Student: A tryptophan on one of the target's helices sits at this site, with acidic side chains further along the same helix. The target is the molybdopterin-guanine dinucleotide biosynthesis adapter protein from Bacteroidota, and the binder is a 90-residue minibinder.

Target sequence: MNKTIIAIYGTSGKGKSDTIKRTAQLLIDQNPNAKVHIQHDFTNDILLTIQIGTIRIGFESQGDPKSRIFKYNTLGQLADEKLNPKLGNCDIIICASRTRDTTVWKVDEIADEYDFHTVWISSFVSPNLNHQVLNNLAANNIINIINQLINEQL

Starting binder: MVDEVMKEALEKGLSEYLPVTKSSLYKNRLTFEAGNFIIFVVQLRKKGVVVVPVFDEDTEEFKEVQLDIDEADVDSILEAAKEKVEELRQ

Folding the sequences together gives this model.
């Protein structure tokens, strides 16, 4: 399959973390036999992997510039088992990007070094529409992308 | 470009400016722990740039600069790192 980073971008407080968390939860619920390894759980920003057969999907919901992505290289840890054998060698990585500055180059670093394709999408934002419904729609959109990658349609 | 020779040269140059306590190289990435700062040098071959991020562990502030890969030598990277350290100190 085509190894891919799916980056959810937007400014702070625009539902990026909630969309990523919802995606992970839906995927776990849809795959009860999947092996899940959790380094940071759903009480805050998640850092976890979901193993579905031979495919490993990694999730890093924190995309703030002061985040663990930069200091601890958590995207590198998801990409490379030599950096973290419990998280590494993901085929698909779902992550947040706050802006087109610091967080963007980090995604590009991992894509360049580990030969990932990149897909950039935004979370769904509305001042008045139900944000939980919007986050769920965005999460299902990401799951559709994941399924098309796994089935080699993408 | 990013290799052990560059790591050693940057460590030496940074040590004249900050107390470097750790240096490492892994793939396209150099990491230096120096005082309260963590300084990275990251080569993005496909984009043709080198990024020099600087993190202040005390304030949790972050600054960076991009250099064209053809202009990214030891001296230019040192100058970029020092500039961002000084910006973070303000």
């Amino acid at each position: 399959m085509n190894k891919t980073i799916i980056a959810i971008y937007g400014t702070s407080g625009k539902g990026k973390s909630d969309t990523i968390k919802r995606t992970a939860q839906l995927l776990i619920d849809q795959n009860p036999n999947a092996k899940v390894h959790i380094q940071h759980d759903f009480t805050n920003d998640i850092l976890l992997t979901i193993q579905i057969g031979t495919i490993r999907i990694g999730f890093e919901s924190q995309g703030d510039p002061k985040s663990r992505i930069f200091k601890y290289n958590t995207l590198g840890q998801l990409a490379d088992e030599k950096l973290n054998p419990k998280l590494g060698n993901c085929d698909i990585i779902i992550c947040a990007s706050r802006t087109r500055d610091t967080t963007v180059w980090k995604v590009d670093e991992i894509a360049d070094e580990y030969d990932f394709h990149t897909v950039w999408i935004s979370s769904f934002v509305s001042p008045n529409l139900n944000h939980q419904v919007l986050n769920n729609l965005a999460a299902n959109n990401i799951i559709n992308i994941i399924n098309q990658l796994i089935n080699e349609q993408l | 470009m990013v290799d052990e020779v560059m790591k050693e040269a940057l460590e030496k140059g940074l040590s004249e400016y900050l107390p470097v306590t750790k240096s490492s190289l892994y793939k396209n990435r150099l990491t230096f722990e120096a005082g309260n700062f963590i300084i990275f040098v990251v080569q993005l071959r496909k984009k043709g740039v080198v990024v020099v991020p600087v993190f202040d562990e005390d304030t949790e502030e972050f600054k960076e600069v991009q250099l064209d890969i053809d202009e990214a030598d030891v001296d230019s990277i040192l100058e970029a790192a020092k500039e961002k350290v000084e910006e973070l100190r303000q």

Tutor: That tryptophan is the target's W105, and its acidic neighbours are D108, E109, D112 and E113. Every structure and binding outcome here is computed rather than measured. Each candidate carries swaps in the binder and is compared with the parent sequence, the best design so far.

Student: Does the L44S candidate lose affinity for the target?

Tutor: Yes, predicted affinity falls sharply, so the parent sequence stays. The binder's L44 lies in a loop, resting against the target's D108 and E109. With serine, no reliable complex emerges. Even acidic side chains have carbon stretches to lean on, and serine is probably too small and polar to cover them.

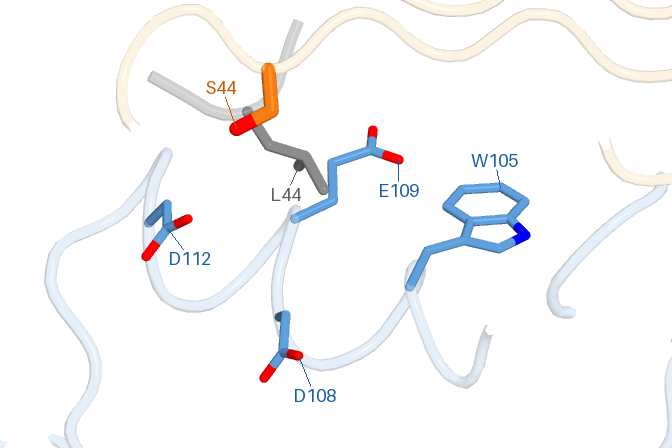
L44S beside the target's W105, D108, E109 and D112, with the old side chain gray, the new one orange and target residues blue. The close-ups each come from a single predicted structure, whose polar contacts are dashed; a bond that most other predictions lack is treated as absent in the text.

Student: With F62M, is binding tightened or loosened?

Tutor: Tightened, by the look of the prediction, and this becomes the parent sequence. On the binder's fifth strand, F62 lay against the target's F70 and T102, whereas M62 meets W105. The binder's F40 also reaches W105, though its E64 loses a hydrogen bond there. Flexible methionine may let the sheet settle better around the tryptophan.

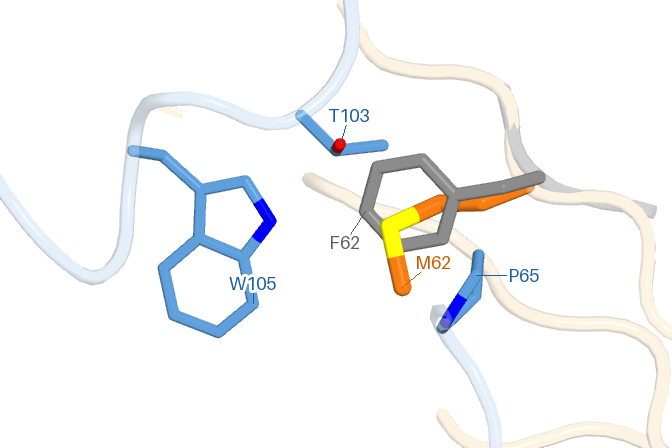
F62M near the target's P65, T103 and W105, with the old binder laid onto the new pose.

Student: Up, down or flat: binding after K27R, R29A and F40V?

Tutor: Far down in the prediction, with no dependable pose, so we discard them. The binder's loop residue K27 had salt bridges to the target's D80 and E113. On its strands, R29 paired with the target's E109, and F40 touched F70 and W105. Alanine and valine shorten that reach, but we can't single out a culprit.

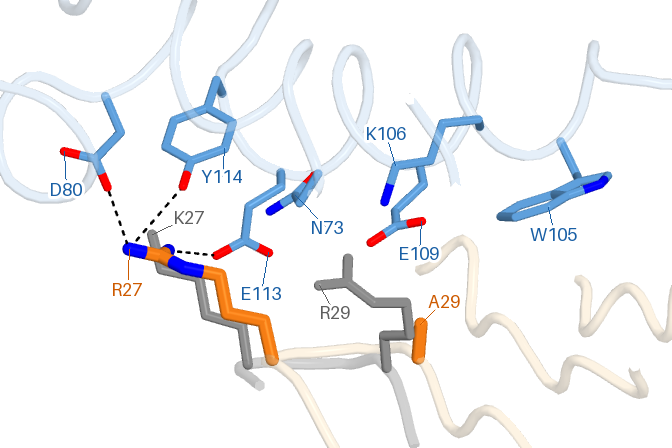
K27R and R29A with the target's N73, D80, W105, K106, E109, E113 and Y114.

Student: Is E11K favourable or unfavourable for binding?

Tutor: Neither; it looks neutral in the model and isn't kept. Position 11, in the binder's first helix, makes no lasting contact with the target as either residue, which probably explains why reversing its charge matters so little.

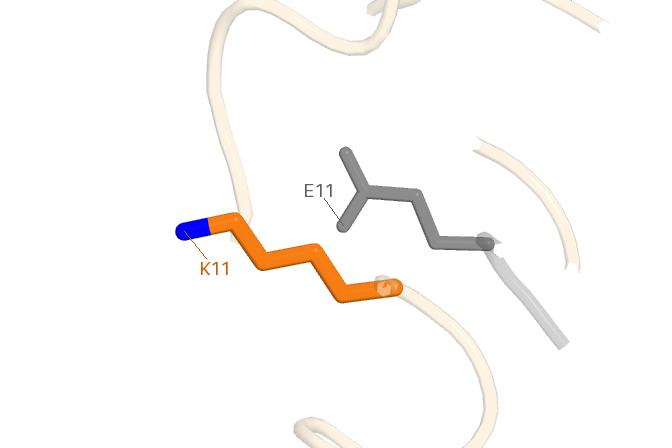
E11K, with no target residue close enough to draw.

Student: What happens to binding if we go with E60S?

Tutor: Nothing really; predicted binding is roughly unchanged, as the parent sequence remains. On the binder's fifth strand, E60 formed a salt bridge with the target's K66. Serine gives up the charge but still touches that lysine, so the bridge seems dispensable.

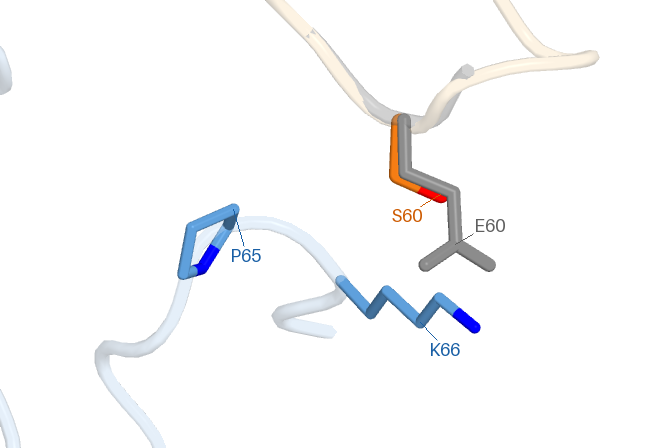
E60S beside the target's P65 and K66, with the old binder laid onto the new pose.

Student: Any binding penalty from F40L, K46R and E57Q?

Tutor: None predicted, and no bonus either, so we leave them. In a binder loop, R46 adds a salt bridge to the target's D112 and hydrogen bonds to the backbone of A111 and F116. However, the binder's L40 leaves the target's F70 and only grazes W105, and its Q57 loses the salt bridge to the target's K71. Gains and losses may cancel.

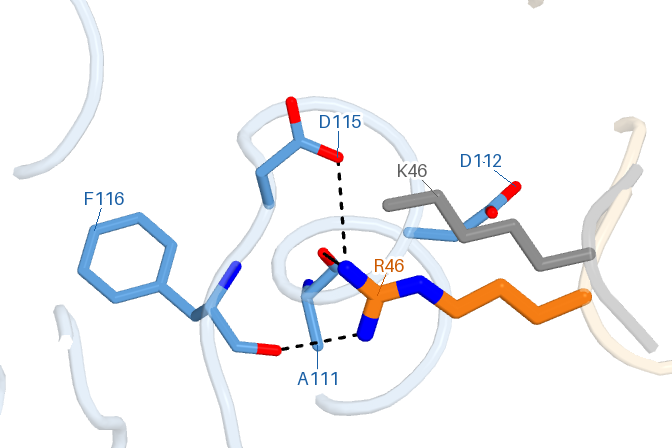
K46R with the target's A111, D112, D115 and F116.

Student: Does the E64D candidate lose affinity?

Tutor: No, predicted affinity is preserved, and we keep the parent sequence. By now E64, on the binder's fifth strand, only brushes the target's T102 and W105. The shorter aspartate still brushes W105, so there was probably little to lose.

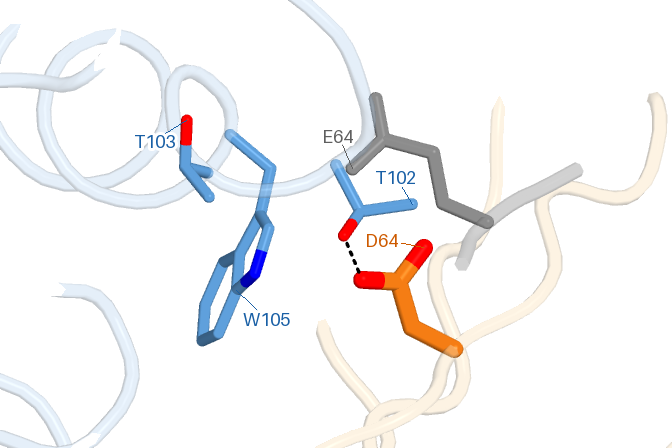
E64D near the target's T102, T103 and W105.

Student: With D3N, R45K, E60S and E64G together, is binding tightened or loosened?

Tutor: Tightened, the model suggests, and all four enter the parent sequence. The contacts don't explain it well. The binder's N3 is off the interface, its K45 keeps a backbone hydrogen bond to the target's D112, and its G64 hardly meets W105. The binder's E61 takes over the salt bridge to the target's K66, while its F40 and V42 slip off W105. Shedding acidic residues might suit this acidic site, but E60S alone was neutral, and no swap can claim the credit.

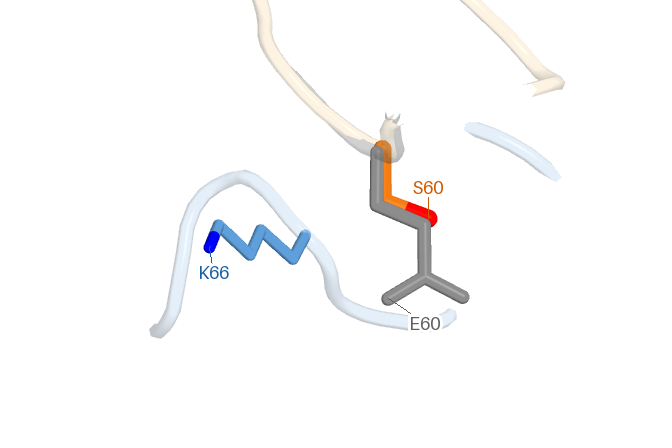
E60S beside the target's K66, with the old binder laid onto the new pose.

Student: Up, down or flat after Q66F?

Tutor: Down, as predicted binding goes, so it is dropped. The binder's Q66, on its fifth strand, skimmed the target's W105, and phenylalanine now presses against it. That sounds attractive, and the contacts don't account for the loss. More contact with the tryptophan is no guarantee of a better design.

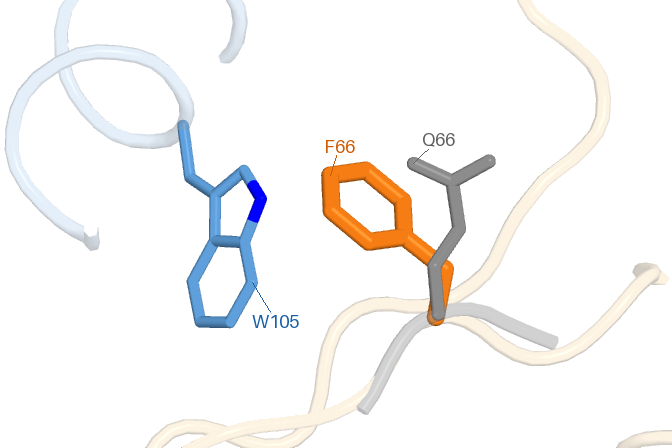
Q66F beside the target's W105.

Student: Would you call N28R favourable or unfavourable?

Tutor: Favourable in the prediction, and it joins the parent sequence. The binder's loop residue N28 made a hydrogen bond to the target's E113. Arginine forms salt bridges with both D112 and E113, and a hydrogen bond to the backbone of D112. A long, positive side chain plausibly suits this acidic end of the helix.

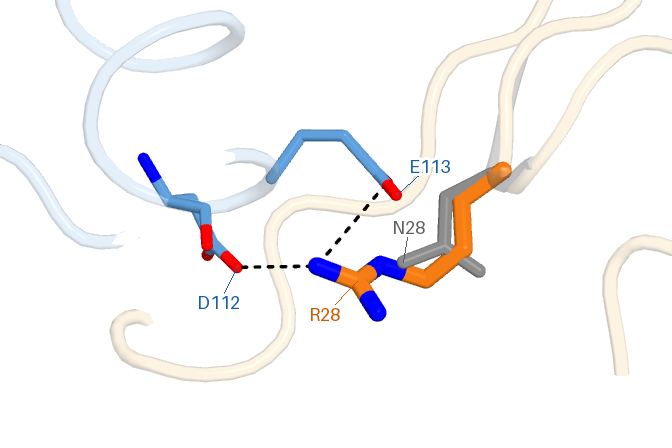
N28R with the target's D112 and E113.

Student: What happens with K27Y, V51L and V65W?

Tutor: Predicted binding gets much weaker, with no convincing complex, so none is retained. The binder's K27 lay along the target's E113 and Y114 and paired with the E113 charge, which tyrosine cannot do. On the binder's strands, V51 touched the target's W105 and V65 grazed it. Larger residues there might crowd the ring, though the effects can't be separated.

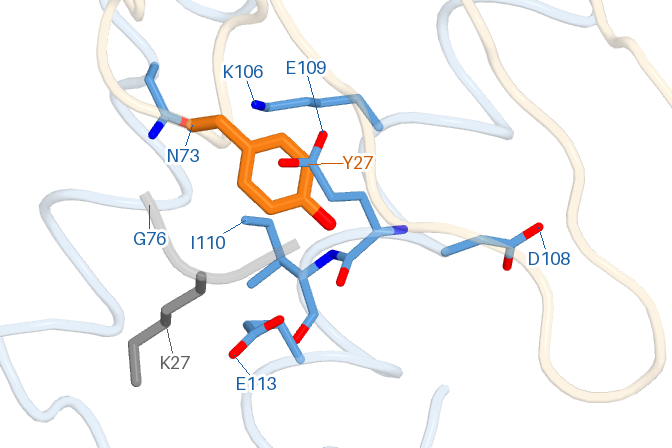
K27Y laid onto the earlier design's pose, with the target's N73, G76, K106, D108, E109, I110 and E113.

Student: Any binding penalty from R29M?

Tutor: Yes, a large predicted penalty, and the parent sequence stands. On the binder's second strand, R29 formed a salt bridge with the target's E109, despite sitting near the positive K106. Methionine only skims the target's N73, K106 and E109. Here it seems to surrender the bridge without finding anything in return.

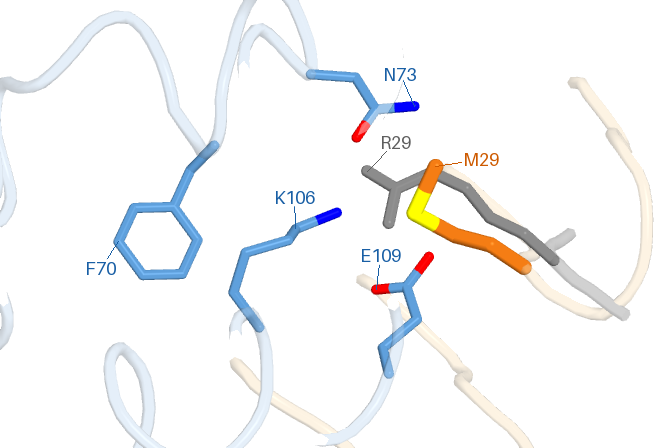
R29M among the target's F70, N73, K106 and E109.

Student: Does a candidate combining R29M, L44F and F55Y lose affinity?

Tutor: No, it gains a great deal of predicted affinity and becomes the parent sequence. The binder's M29 now rests on the target's W105, and its F44 extends leucine's coverage of D108 and E109 to D112. On the binder's fourth strand, F55 had scarcely reached the target. Y55 lies against the target's P65, S67 and F70 and hydrogen bonds to the backbone of P65 and S67, presumably through its hydroxyl. The binder's F40 and V42 also return to W105.

Student: So methionine's value depends on its neighbours?

Tutor: Apparently. Since R29M alone fared badly, L44F, F55Y or both probably make the difference, perhaps by seating the binder so that methionine reaches the tryptophan.

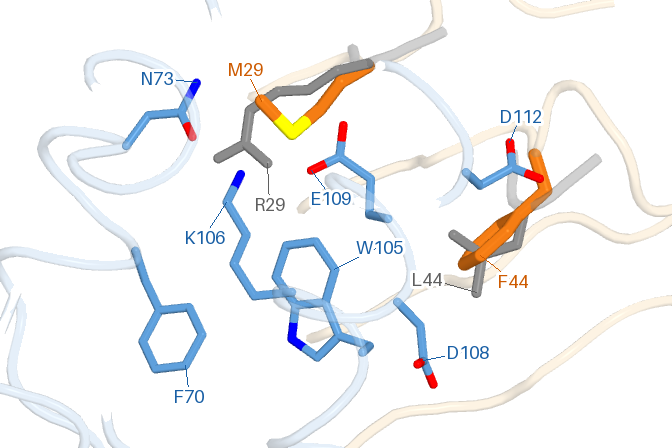
L44F and R29M with the target's F70, N73, W105, K106, D108, E109 and D112.

Student: With R28I, E33G and S60G, is binding tightened or loosened?

Tutor: Greatly loosened, by the look of the model, which finds no trustworthy pose, so we set them aside. Isoleucine cannot keep the salt bridge from the binder's R28 to the target's E113. The binder's E33 and S60 hardly touched the target, but both lie in strands, which glycine tends to destabilise. Either effect could contribute.

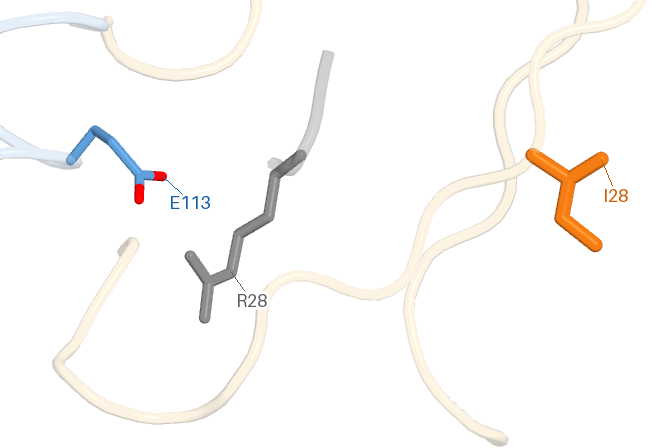
R28I laid onto the earlier design's pose, beside the target's E113.

Student: Up, down or flat after E33L, K47H and Y55F?

Tutor: Steeply down in the prediction, without a credible complex, and the parent sequence holds. The binder's E33 and loop residue K47 only brushed the target's K71 and D112, respectively. Y55F removes the hydroxyl available to bond with the target's backbone at P65 and S67. That makes it the likeliest suspect, although it isn't isolated.

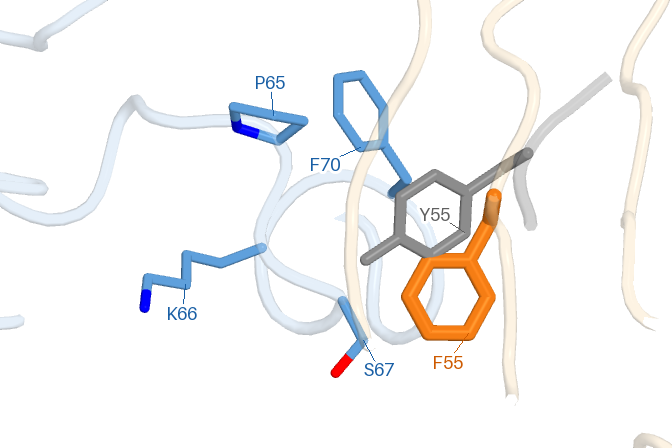
Y55F laid onto the earlier design's pose, with the target's P65, K66, S67 and F70.

Student: Are V42I, K45E, P53I and Y55T favourable or unfavourable?

Tutor: Strongly unfavourable as modelled, with no reliable pose, so they go no further. The binder's strand residues V42 and P53 both sat against the target's W105, where isoleucine may be too bulky. K45E puts a negative charge where lysine met the target's D112, E113 and D115, and Y55T removes the ring that lay on P65, S67 and F70. Any of these could hurt.

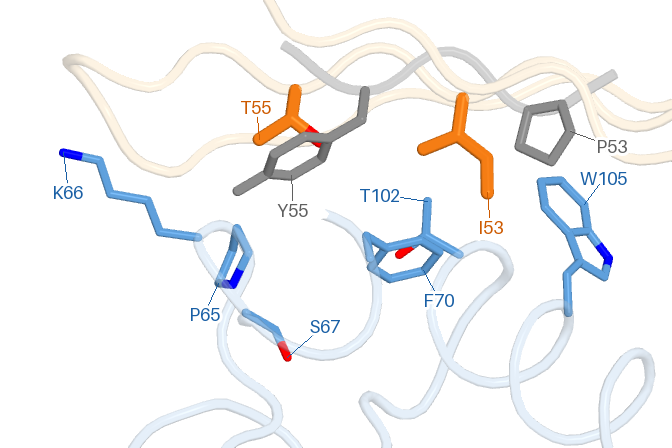
Y55T and P53I with the target's P65, K66, S67, F70, T102 and W105.

Student: What happens if we go with I38L, F44G, Y55F and S60E?

Tutor: Binding is predicted to get far weaker, so we pass on them. The binder's L38, on its third strand, still touches the target's K71, and its E60 meets K66. But G44 leaves the target's D108 and E109 and just grazes D112, while F55 lacks the backbone hydrogen bonds and hardly reaches P65. The binder's M29 and F40 also leave W105. The losses at 44 and 55 look the likeliest causes.

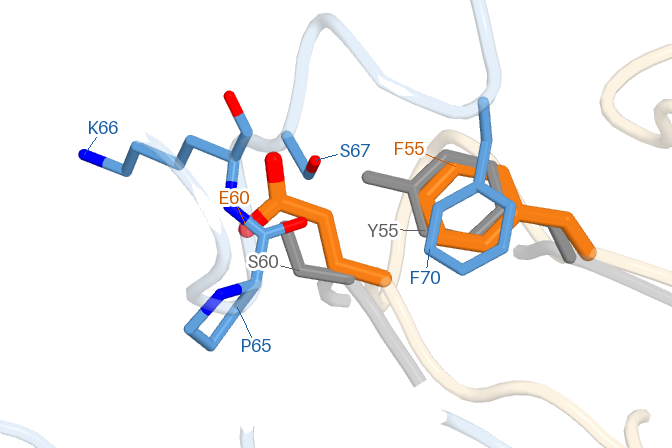
Y55F and S60E with the target's P65, K66, S67 and F70.

Student: Any penalty from K27R, F44M, K46F and E57V?

Tutor: Yes, a heavy one in the prediction, and no dependable complex forms, so they are rejected. All four lie in binder loops. K46F and E57V remove the charges that paired with the target's D115 and K71, and F44M takes the ring off its acidic helix. K27R keeps the positive charge but changes the shape beside the target's E113 and Y114. We can't apportion the blame.

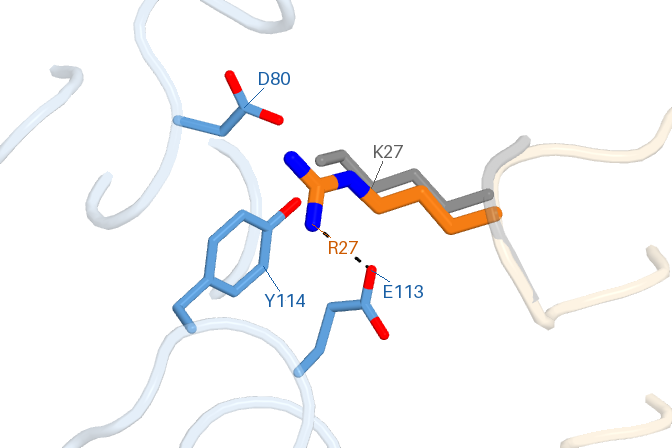
K27R with the target's D80, E113 and Y114.

Student: Which design comes out best overall?

Tutor: The one that combines F62M, D3N, R45K, E60S, E64G, N28R, R29M, L44F and F55Y. It is predicted to bind far better than the starting binder, with a confidently modelled interface.

Final binder: MVNEVMKEALEKGLSEYLPVTKSSLYKRMLTFEAGNFIIFVVQFKKKGVVVVPVYDEDTSEMKGVQLDIDEADVDSILEAAKEKVEELRQ

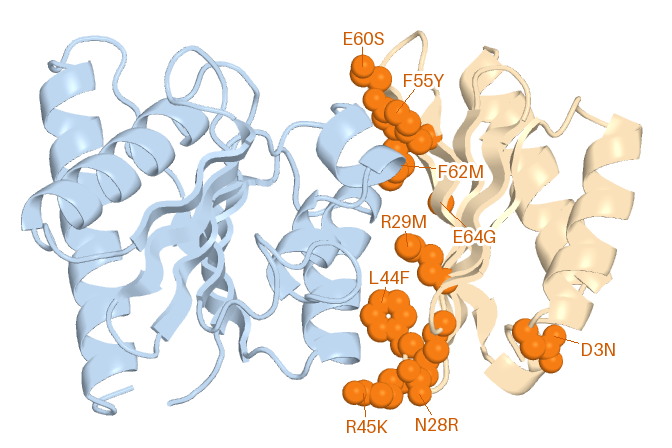
The whole final complex, with the target pale blue, the binder pale orange and side chains that differ from the start as orange spheres.

Student: What does this target want from a binder?

Tutor: The predictions favour a nonpolar cradle for the target's W105, built from the binder's M29, F40, V42, P53 and M62. On one side, they favour a large hydrophobic residue such as F44 across the target's D108, E109 and D112, and positive residues at binder positions 27, 28, 45 and 46 around D112, E113 and D115. On the other, they favour tyrosine at 55, offering a ring and a hydroxyl to the target's P65 and S67. Support for many of these comes from contacts and grouped swaps, so it is less certain for any one position.

They disfavour small residues at binder position 44, phenylalanine at 66, and combinations that remove Y55 or the positive loop charges. Methionine at 29 is favoured only alongside the swaps at 44 and 55. Binder positions 11, 60 and 64 look tolerant of the single swaps tried.